# Side-chain changes in a minibinder against an acidobacterial protein domain

The binder covered a mostly helical surface, where two adjacent phenylalanines lay among arginines, a serine and a leucine, bordered by a glycine-rich loop. This surface belongs to a DNA polymerase beta-like N-terminal domain-containing protein from an Acidobacteriota bacterium.

Target sequence: MDNQSLARVLQDIADVLEIKGESFFRIRSYRLSAESVGSHGEDVAEMIRRGDDLGSITGVGGGIAAKLRELVETGRCEYHEELLSEIPRSLLDLLQLPGLGPKGVSLVFRKLGVRSAEDLEAAIADGRFRTLPGMKEKKEARIRQGLEARRAASKRSATS

Starting binder, 64 residues: MKEITEKEFERESSGIQDVEEFLRYLRRRGLGAAKRPARKLLREHRDEMKKEDVDRIERLLEEA

Predicted starting complex, target first:
Amino acid sequence: MDNQSLARVLQDIADVLEIKGESFFRIRSYRLSAESVGSHGEDVAEMIRRGDDLGSITGVGGGIAAKLRELVETGRCEYHEELLSEIPRSLLDLLQLPGLGPKGVSLVFRKLGVRSAEDLEAAIADGRFRTLPGMKEKKEARIRQGLEARRAASKRSATS
Amino acid sequence: MKEITEKEFERESSGIQDVEEFLRYLRRRGLGAAKRPARKLLREHRDEMKKEDVDRIERLLEEA
């Protein structure tokens, strides 16, 4: 696995933790480690295979180092898989929408039970989205436009 | 009074897992040295933190 792939797993973990409303400090630890691994000048997988100490990589303490070793040695991370079983990839995909960051995704998940783009579309259509703090007409329109663009892109793929 | 840089603060605090560890870090590092970057962290992220935790950090930083 290359550094970007390792960093992606750490970023997924941070995203899920934030959506779940976990400790700010834990979320920050994963985000900083993801950035550091992704920008690290050496191949981190090769460092792990050599038995190098990962402590020189910002944010990579014992727990995160163990997860990186698991990823390189097995190609999988149990913690990452566990978190994704709770917060599906379809919900994480909403992070790509303009105007809806991790805080917004957390809010629609926790308050409205949104788990996908389809759920979000329904919540917008029936007025539930606007009941959330900070979710005014202008933000709603931006998000609706993003959902329409996503649907259009998906339709083009299906009709090819 | 020597302030630490944002980059140093970020690197040194990057492995902290909870507010108790963060408070311990601030005391160990020096409240005067860490005050500016710690207050910046609060301004940017207080909405992502428990109110109790924010209050505890603010109270500690006022001791400087």

All structures and binding outcomes described here were computed, and none was measured. Each candidate was made from, and compared with, the best design so far, called the incumbent.

## 1. D18W

The binder's loop residue Asp18 only grazed target Ser23 and Phe25. D18W came out far behind in the prediction. No reliable pose emerged; a bulky indole may be hard to accommodate at this edge of the interface.

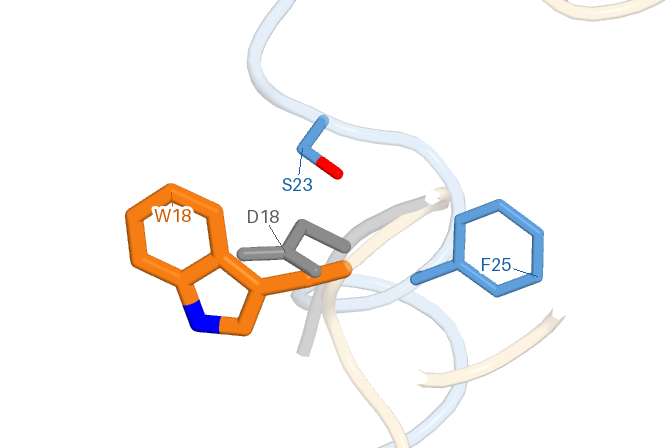
D18W laid onto the earlier pose near target Ser23 and Phe25, with the old side chain gray, the new one orange and target residues blue. The close-ups each come from a single predicted structure, whose polar contacts are dashed; the text counts only contacts that most of the models share.

## 2. F9K and S13K

In the binder's first helix, Phe9 brushed target Arg28, while Ser13 hydrogen-bonded to it, including through the backbone. Together, the changes were predicted to be severely damaging. The binder could not be placed confidently. Two lysines beside an arginine might cause repulsion, but neither was tested alone.

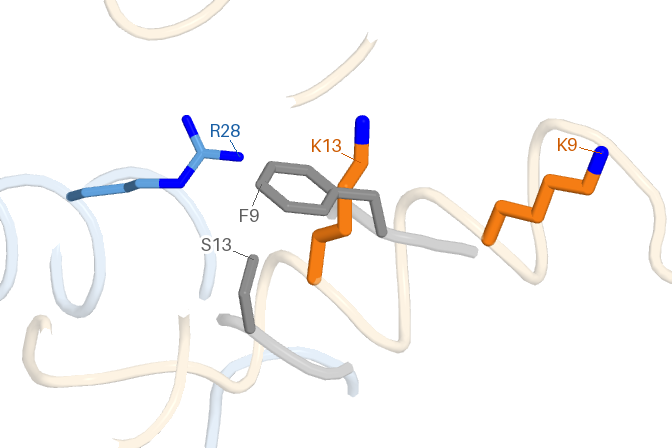
F9K and S13K beside target Arg28.

## 3. F22E

Phe22, in the binder's second helix, packed against target Phe25. Computed binding went down sharply with F22E. The pose became uncertain, plausibly because a carboxylate is a poor substitute for a nonpolar group against an aromatic ring.

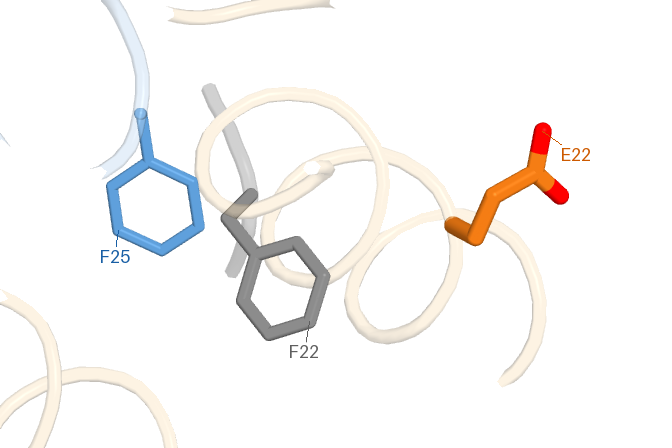
F22E laid onto the earlier pose beside target Phe25.

## 4. S14Q

Ser14, in the binder's first helix, made a backbone hydrogen bond to target Ser29, packed on Leu32 and hydrogen-bonded to the Gly59 backbone. S14Q was predicted to destabilize the complex. Glutamine kept those partners and added hydrogen bonds to target Ser36 and the backbones of Leu32 and Thr58. The extra contacts do not explain the loss, though space may have been tight.

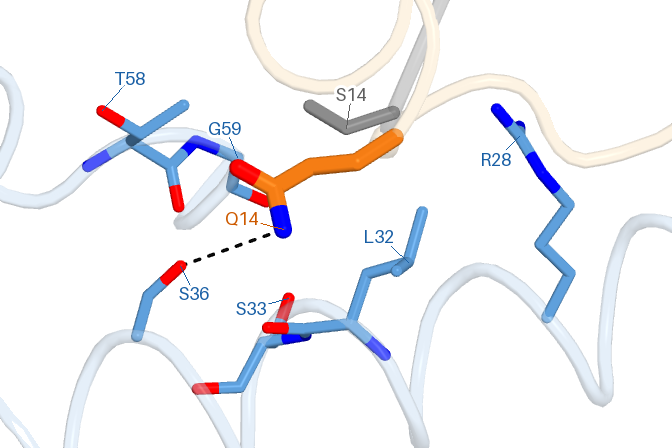
S14Q among target Arg28, Leu32, Ser36, Thr58 and Gly59.

## 5. F9Y and F22M

Binder Phe9 lay at the fringe of target Arg28, and Phe22 rested on target Phe25. With both replaced, the modelled interface deteriorated. Tyrosine and methionine reproduced the old contacts, leaving the cause, and the change responsible, unclear.

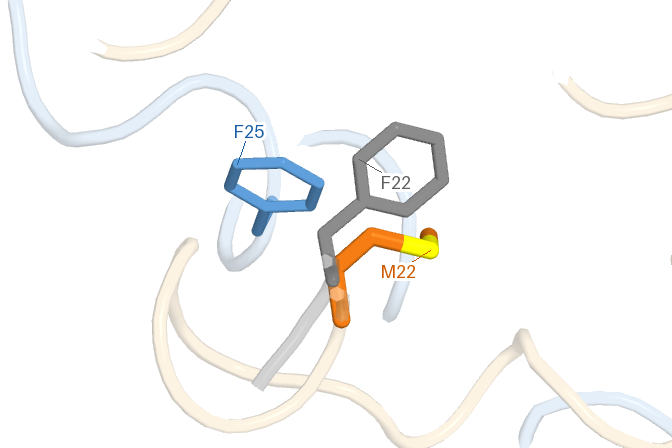
F22M beside target Phe25.

## 6. V19T

Val19, in the binder's second helix, also packed on target Phe25. V19T was predicted to be tolerated, without displacing the incumbent. Threonine, similar in shape but more polar, hardly touched the ring, suggesting that this contact was secondary. Elsewhere, binder Asp47 gained a backbone hydrogen bond to target Lys103, while Glu48 stopped packing on that lysine.

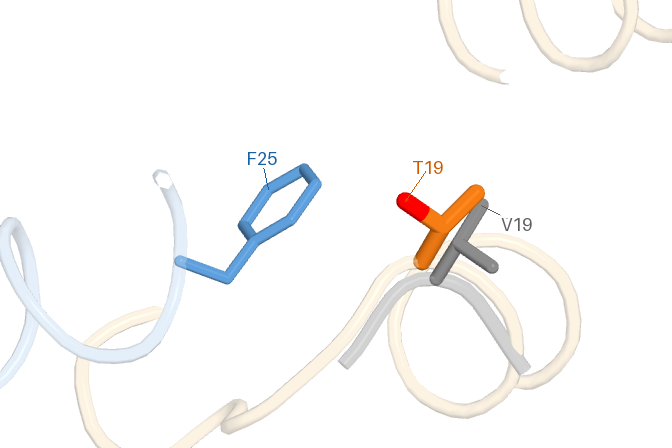
V19T beside target Phe25.

## 7. F22L

This candidate put an aliphatic side chain in place of binder Phe22, which lay against target Phe25. Computed binding stayed about level, and the incumbent was retained. Leucine still packed on the ring, so aromaticity appeared dispensable here.

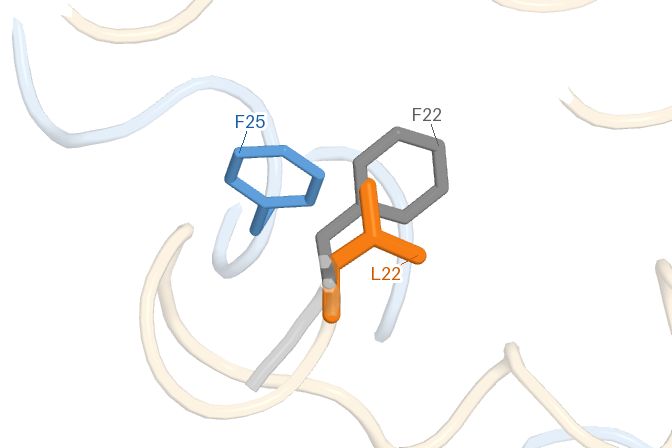
F22L beside target Phe25.

## 8. S13A and F22K

These changes removed the hydroxyl of binder Ser13, a hydrogen-bonding partner of target Arg28, and placed a charge at position 22, opposite target Phe25. The prediction put the pair far behind. No dependable pose was found. The lysine may have been unwelcome as glutamate had been, but the lost hydroxyl could also have mattered.

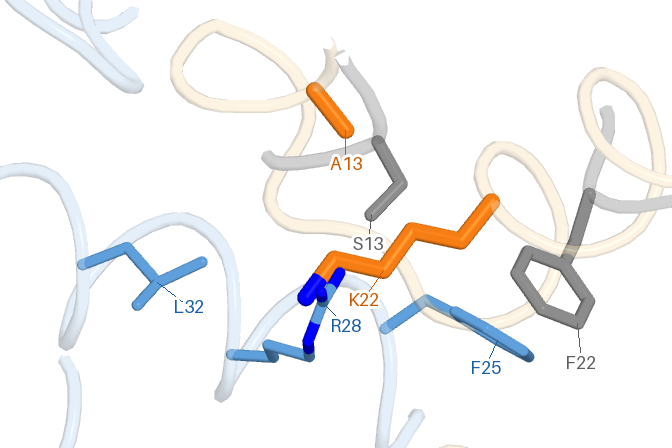
S13A and F22K laid onto the earlier pose near target Phe25, Arg28 and Leu32.

## 9. L41Q and E48W

In the binder's third helix, Leu41 packed on target Phe24 and Arg28; Glu48 touched Lys103 and sat near the like-charged Glu18. The combination was predicted to destabilize the complex greatly. Its pose was unresolved. Any relief from removing the repulsion was perhaps outweighed by polarity at 41 or bulk at 48.

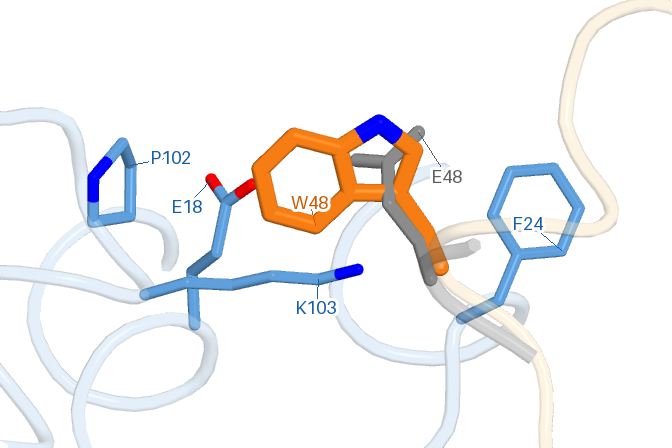
E48W near target Glu18, Phe24, Pro102 and Lys103.

## 10. Q17Y and L41F

The binder's loop residue Gln17 hydrogen-bonded to target Ser29, and Leu41 lay against Phe24 and Arg28. Computed binding went down when both became aromatic. Tyrosine traded the Ser29 bond for packing on target Arg26 and Ser29 and a backbone hydrogen bond to Ser23, while phenylalanine additionally reached Phe25. The broader contact did not help, and neither change could be singled out.

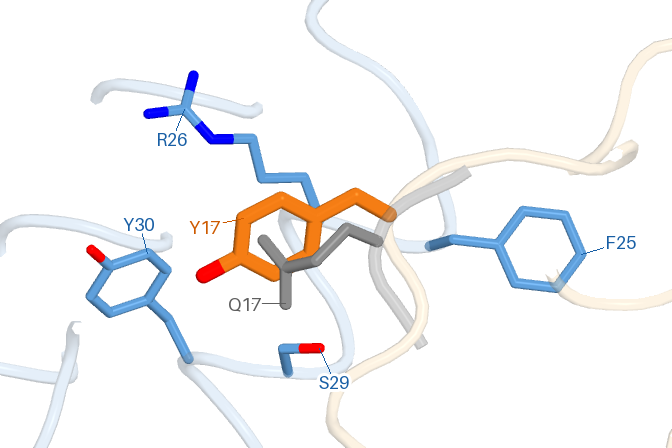
Q17Y among target Phe25, Arg26, Ser29 and Tyr30.

## 11. L41V

L41V shortened the binder side chain that spanned target Phe24 and Arg28. This candidate came out behind in the prediction. Valine kept Phe24 but no longer packed on Arg28, suggesting that the position needed leucine's reach.

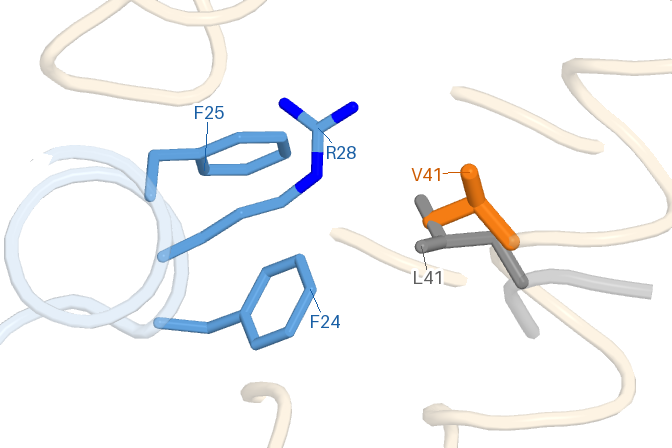
L41V near target Phe24, Phe25 and Arg28.

## 12. S14G

S14G removed the side chain of binder Ser14, a residue in contact with target Ser29, Leu32 and Gly59. The modelled interface improved, and this candidate became the incumbent. Glycine only skimmed those residues and Arg28, while binder Glu10 and Glu48 ceased packing on target Leu32 and Lys103, respectively. Given the glutamine result, small size may have mattered more here than hydrogen bonds.

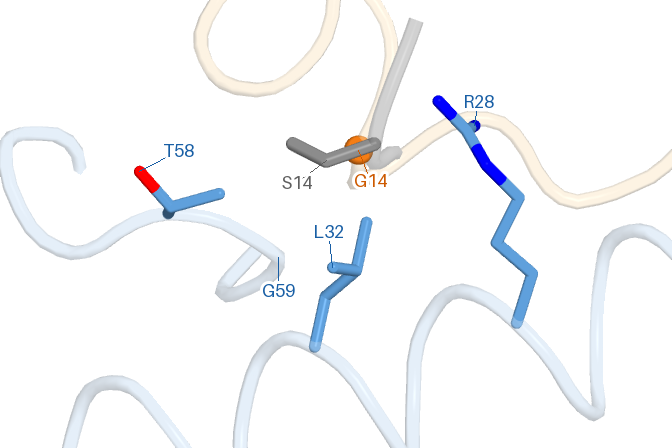
S14G near target Arg28, Leu32, Thr58 and Gly59.

## 13. G15L and M49Q

Both changes fell in binder loops: Gly15 lightly touched target Ser29, Gly59 and Gly61, and Met49 packed on Phe24 and Phe25. Computed binding fell steeply. The binder adopted a different pose, with Leu15 packing on target Lys103 and forming a backbone hydrogen bond to it. Gln49 contacted Phe25 and hydrogen-bonded to its backbone, Arg28 and Ser29. Crowding at 15 or lost nonpolar packing at 49 could have caused the shift.

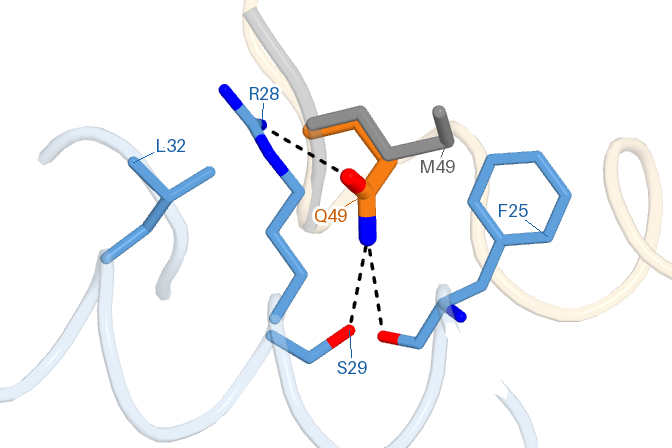
M49Q near target Phe25, Arg28, Ser29 and Leu32, with the old binder laid onto the new pose.

## 14. Q17E

Q17E put a negative charge on binder Gln17, the hydrogen-bonding partner of target Ser29. The change was predicted to be roughly neutral and was not kept. Glutamate instead packed on target Arg26 and formed a salt bridge with it, while binder Glu10 regained its packing on Leu32. One polar interaction apparently substituted for another.

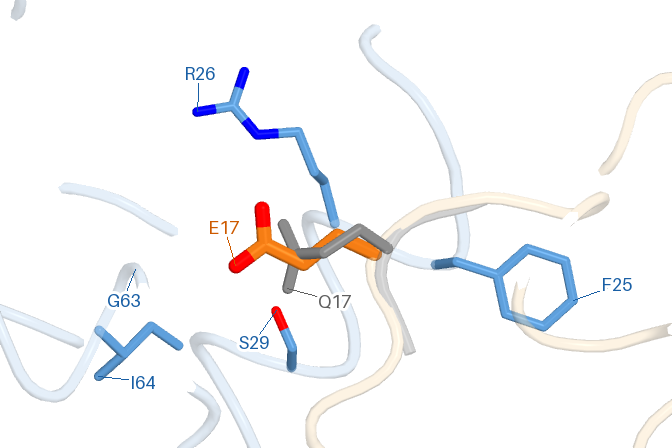
Q17E near target Phe25, Arg26 and Ser29.

## 15. G14N and L41Q

Binder Gly14 made glancing contact with target Arg28, Ser29, Leu32 and Gly59, and Leu41 packed on Phe24 and Arg28. Introducing the two amides was predicted to be highly damaging. No convincing pose remained. Renewed bulk at 14 and polarity at 41 were both plausible causes, although L41Q was never tested alone.

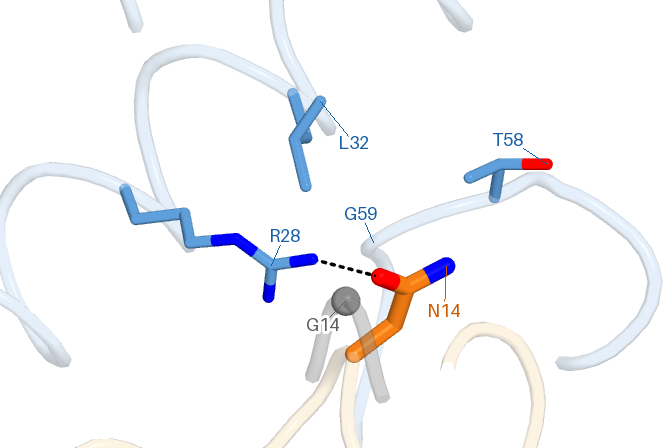
G14N near target Arg28, Leu32, Thr58 and Gly59.

## 16. E10V and G15A

Glu10, in the binder's first helix, brushed target Arg28, Leu32 and Thr58, while Gly15 skirted Ser29, Gly59 and Gly61. The pair came out ahead in the prediction, and both changes were carried forward. Valine packed on target Leu32, and alanine added a light touch on Val60. A nonpolar partner for Leu32, a less flexible loop, or both may have helped.

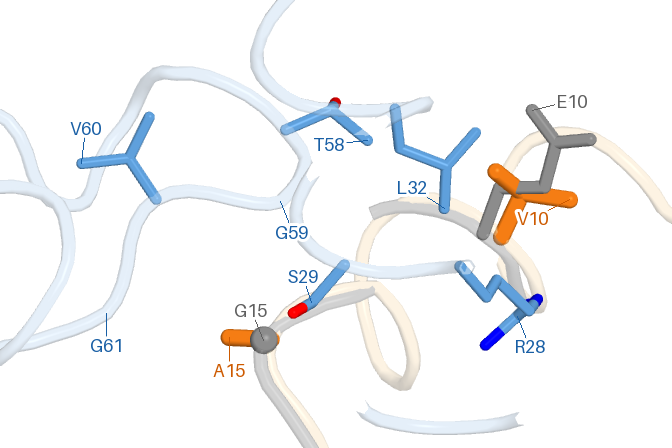
E10V and G15A near target Arg28, Ser29, Leu32 and the Thr58 to Gly61 loop.

## 17. F22Y

F22Y added a hydroxyl to the binder ring that packed on target Phe25. Computed binding dropped sharply, and the incumbent stood. The pose could not be assigned reliably. Since leucine had been tolerated, the hydroxyl's polarity or extra length was the likely problem.

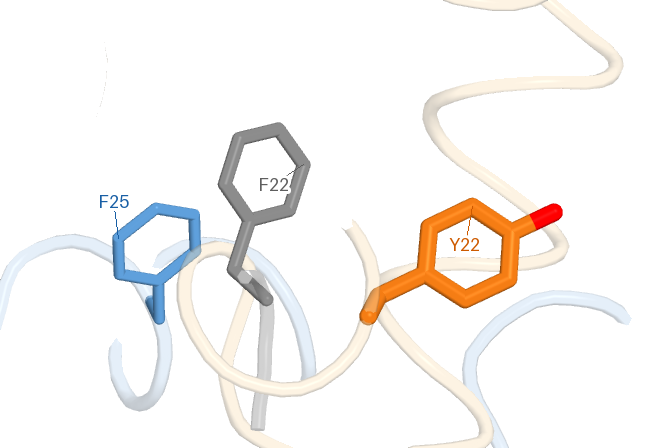
F22Y laid onto the earlier pose beside target Phe25.

## 18. L41F and E48D

Binder Leu41 rested on target Phe24 and Arg28, and Glu48 remained close to the like-charged Glu18. The modelled interface was essentially as favorable as before, so neither change was adopted. Phenylalanine again extended to target Phe25, while aspartate packed on Phe24 and formed a salt bridge with Lys103. Why these additions brought no net gain was not evident.

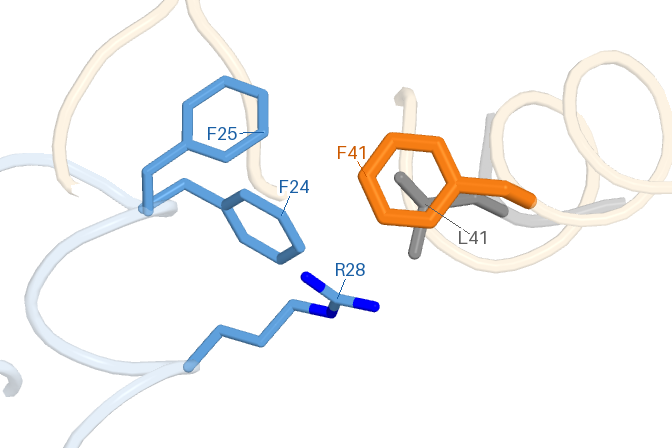
L41F near target Phe24, Phe25 and Arg28.

## The resulting design

The best design was candidate 16, carrying E10V, S14G and G15A. It came out far ahead of the start in the prediction, with a confidently modelled interface.

Final binder: MKEITEKEFVRESGAIQDVEEFLRYLRRRGLGAAKRPARKLLREHRDEMKKEDVDRIERLLEEA

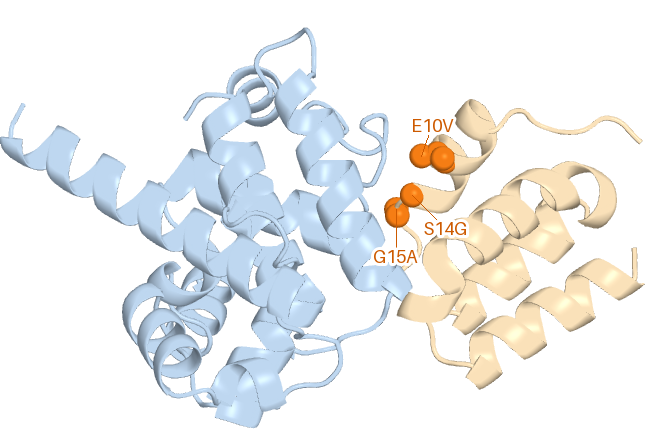
The final complex, with the target pale blue, the binder pale orange and side chains that differ from the start as orange spheres.

## What the predictions favored

The predictions favored nonpolar cover for the target's two phenylalanines. Binder Ile16, Val19, Phe22, Met49 and Ile57 surrounded Phe25, while Leu41, His45 and Met49 covered Phe24. Position 22 was the most clearly selective, accepting phenylalanine or leucine but neither glutamate nor tyrosine. Position 41 appeared to need a hydrophobic side chain long enough to reach target Arg28, whereas position 19 tolerated threonine.

Near target Leu32 and the glycine-rich loop, the predictions favored glycine at binder position 14 and the combination of Val10 with Ala15. Ser13 kept its hydrogen bonds to target Arg28, although its importance was never isolated. Position 17 could pair with Ser29 through glutamine or with Arg26 through glutamate.

The modelled outcomes argued against charged or polar groups at 22, tryptophan at 18, larger residues at 14 and paired lysines beside target Arg28. Additional hydrogen bonds or salt bridges did not by themselves ensure better predicted binding.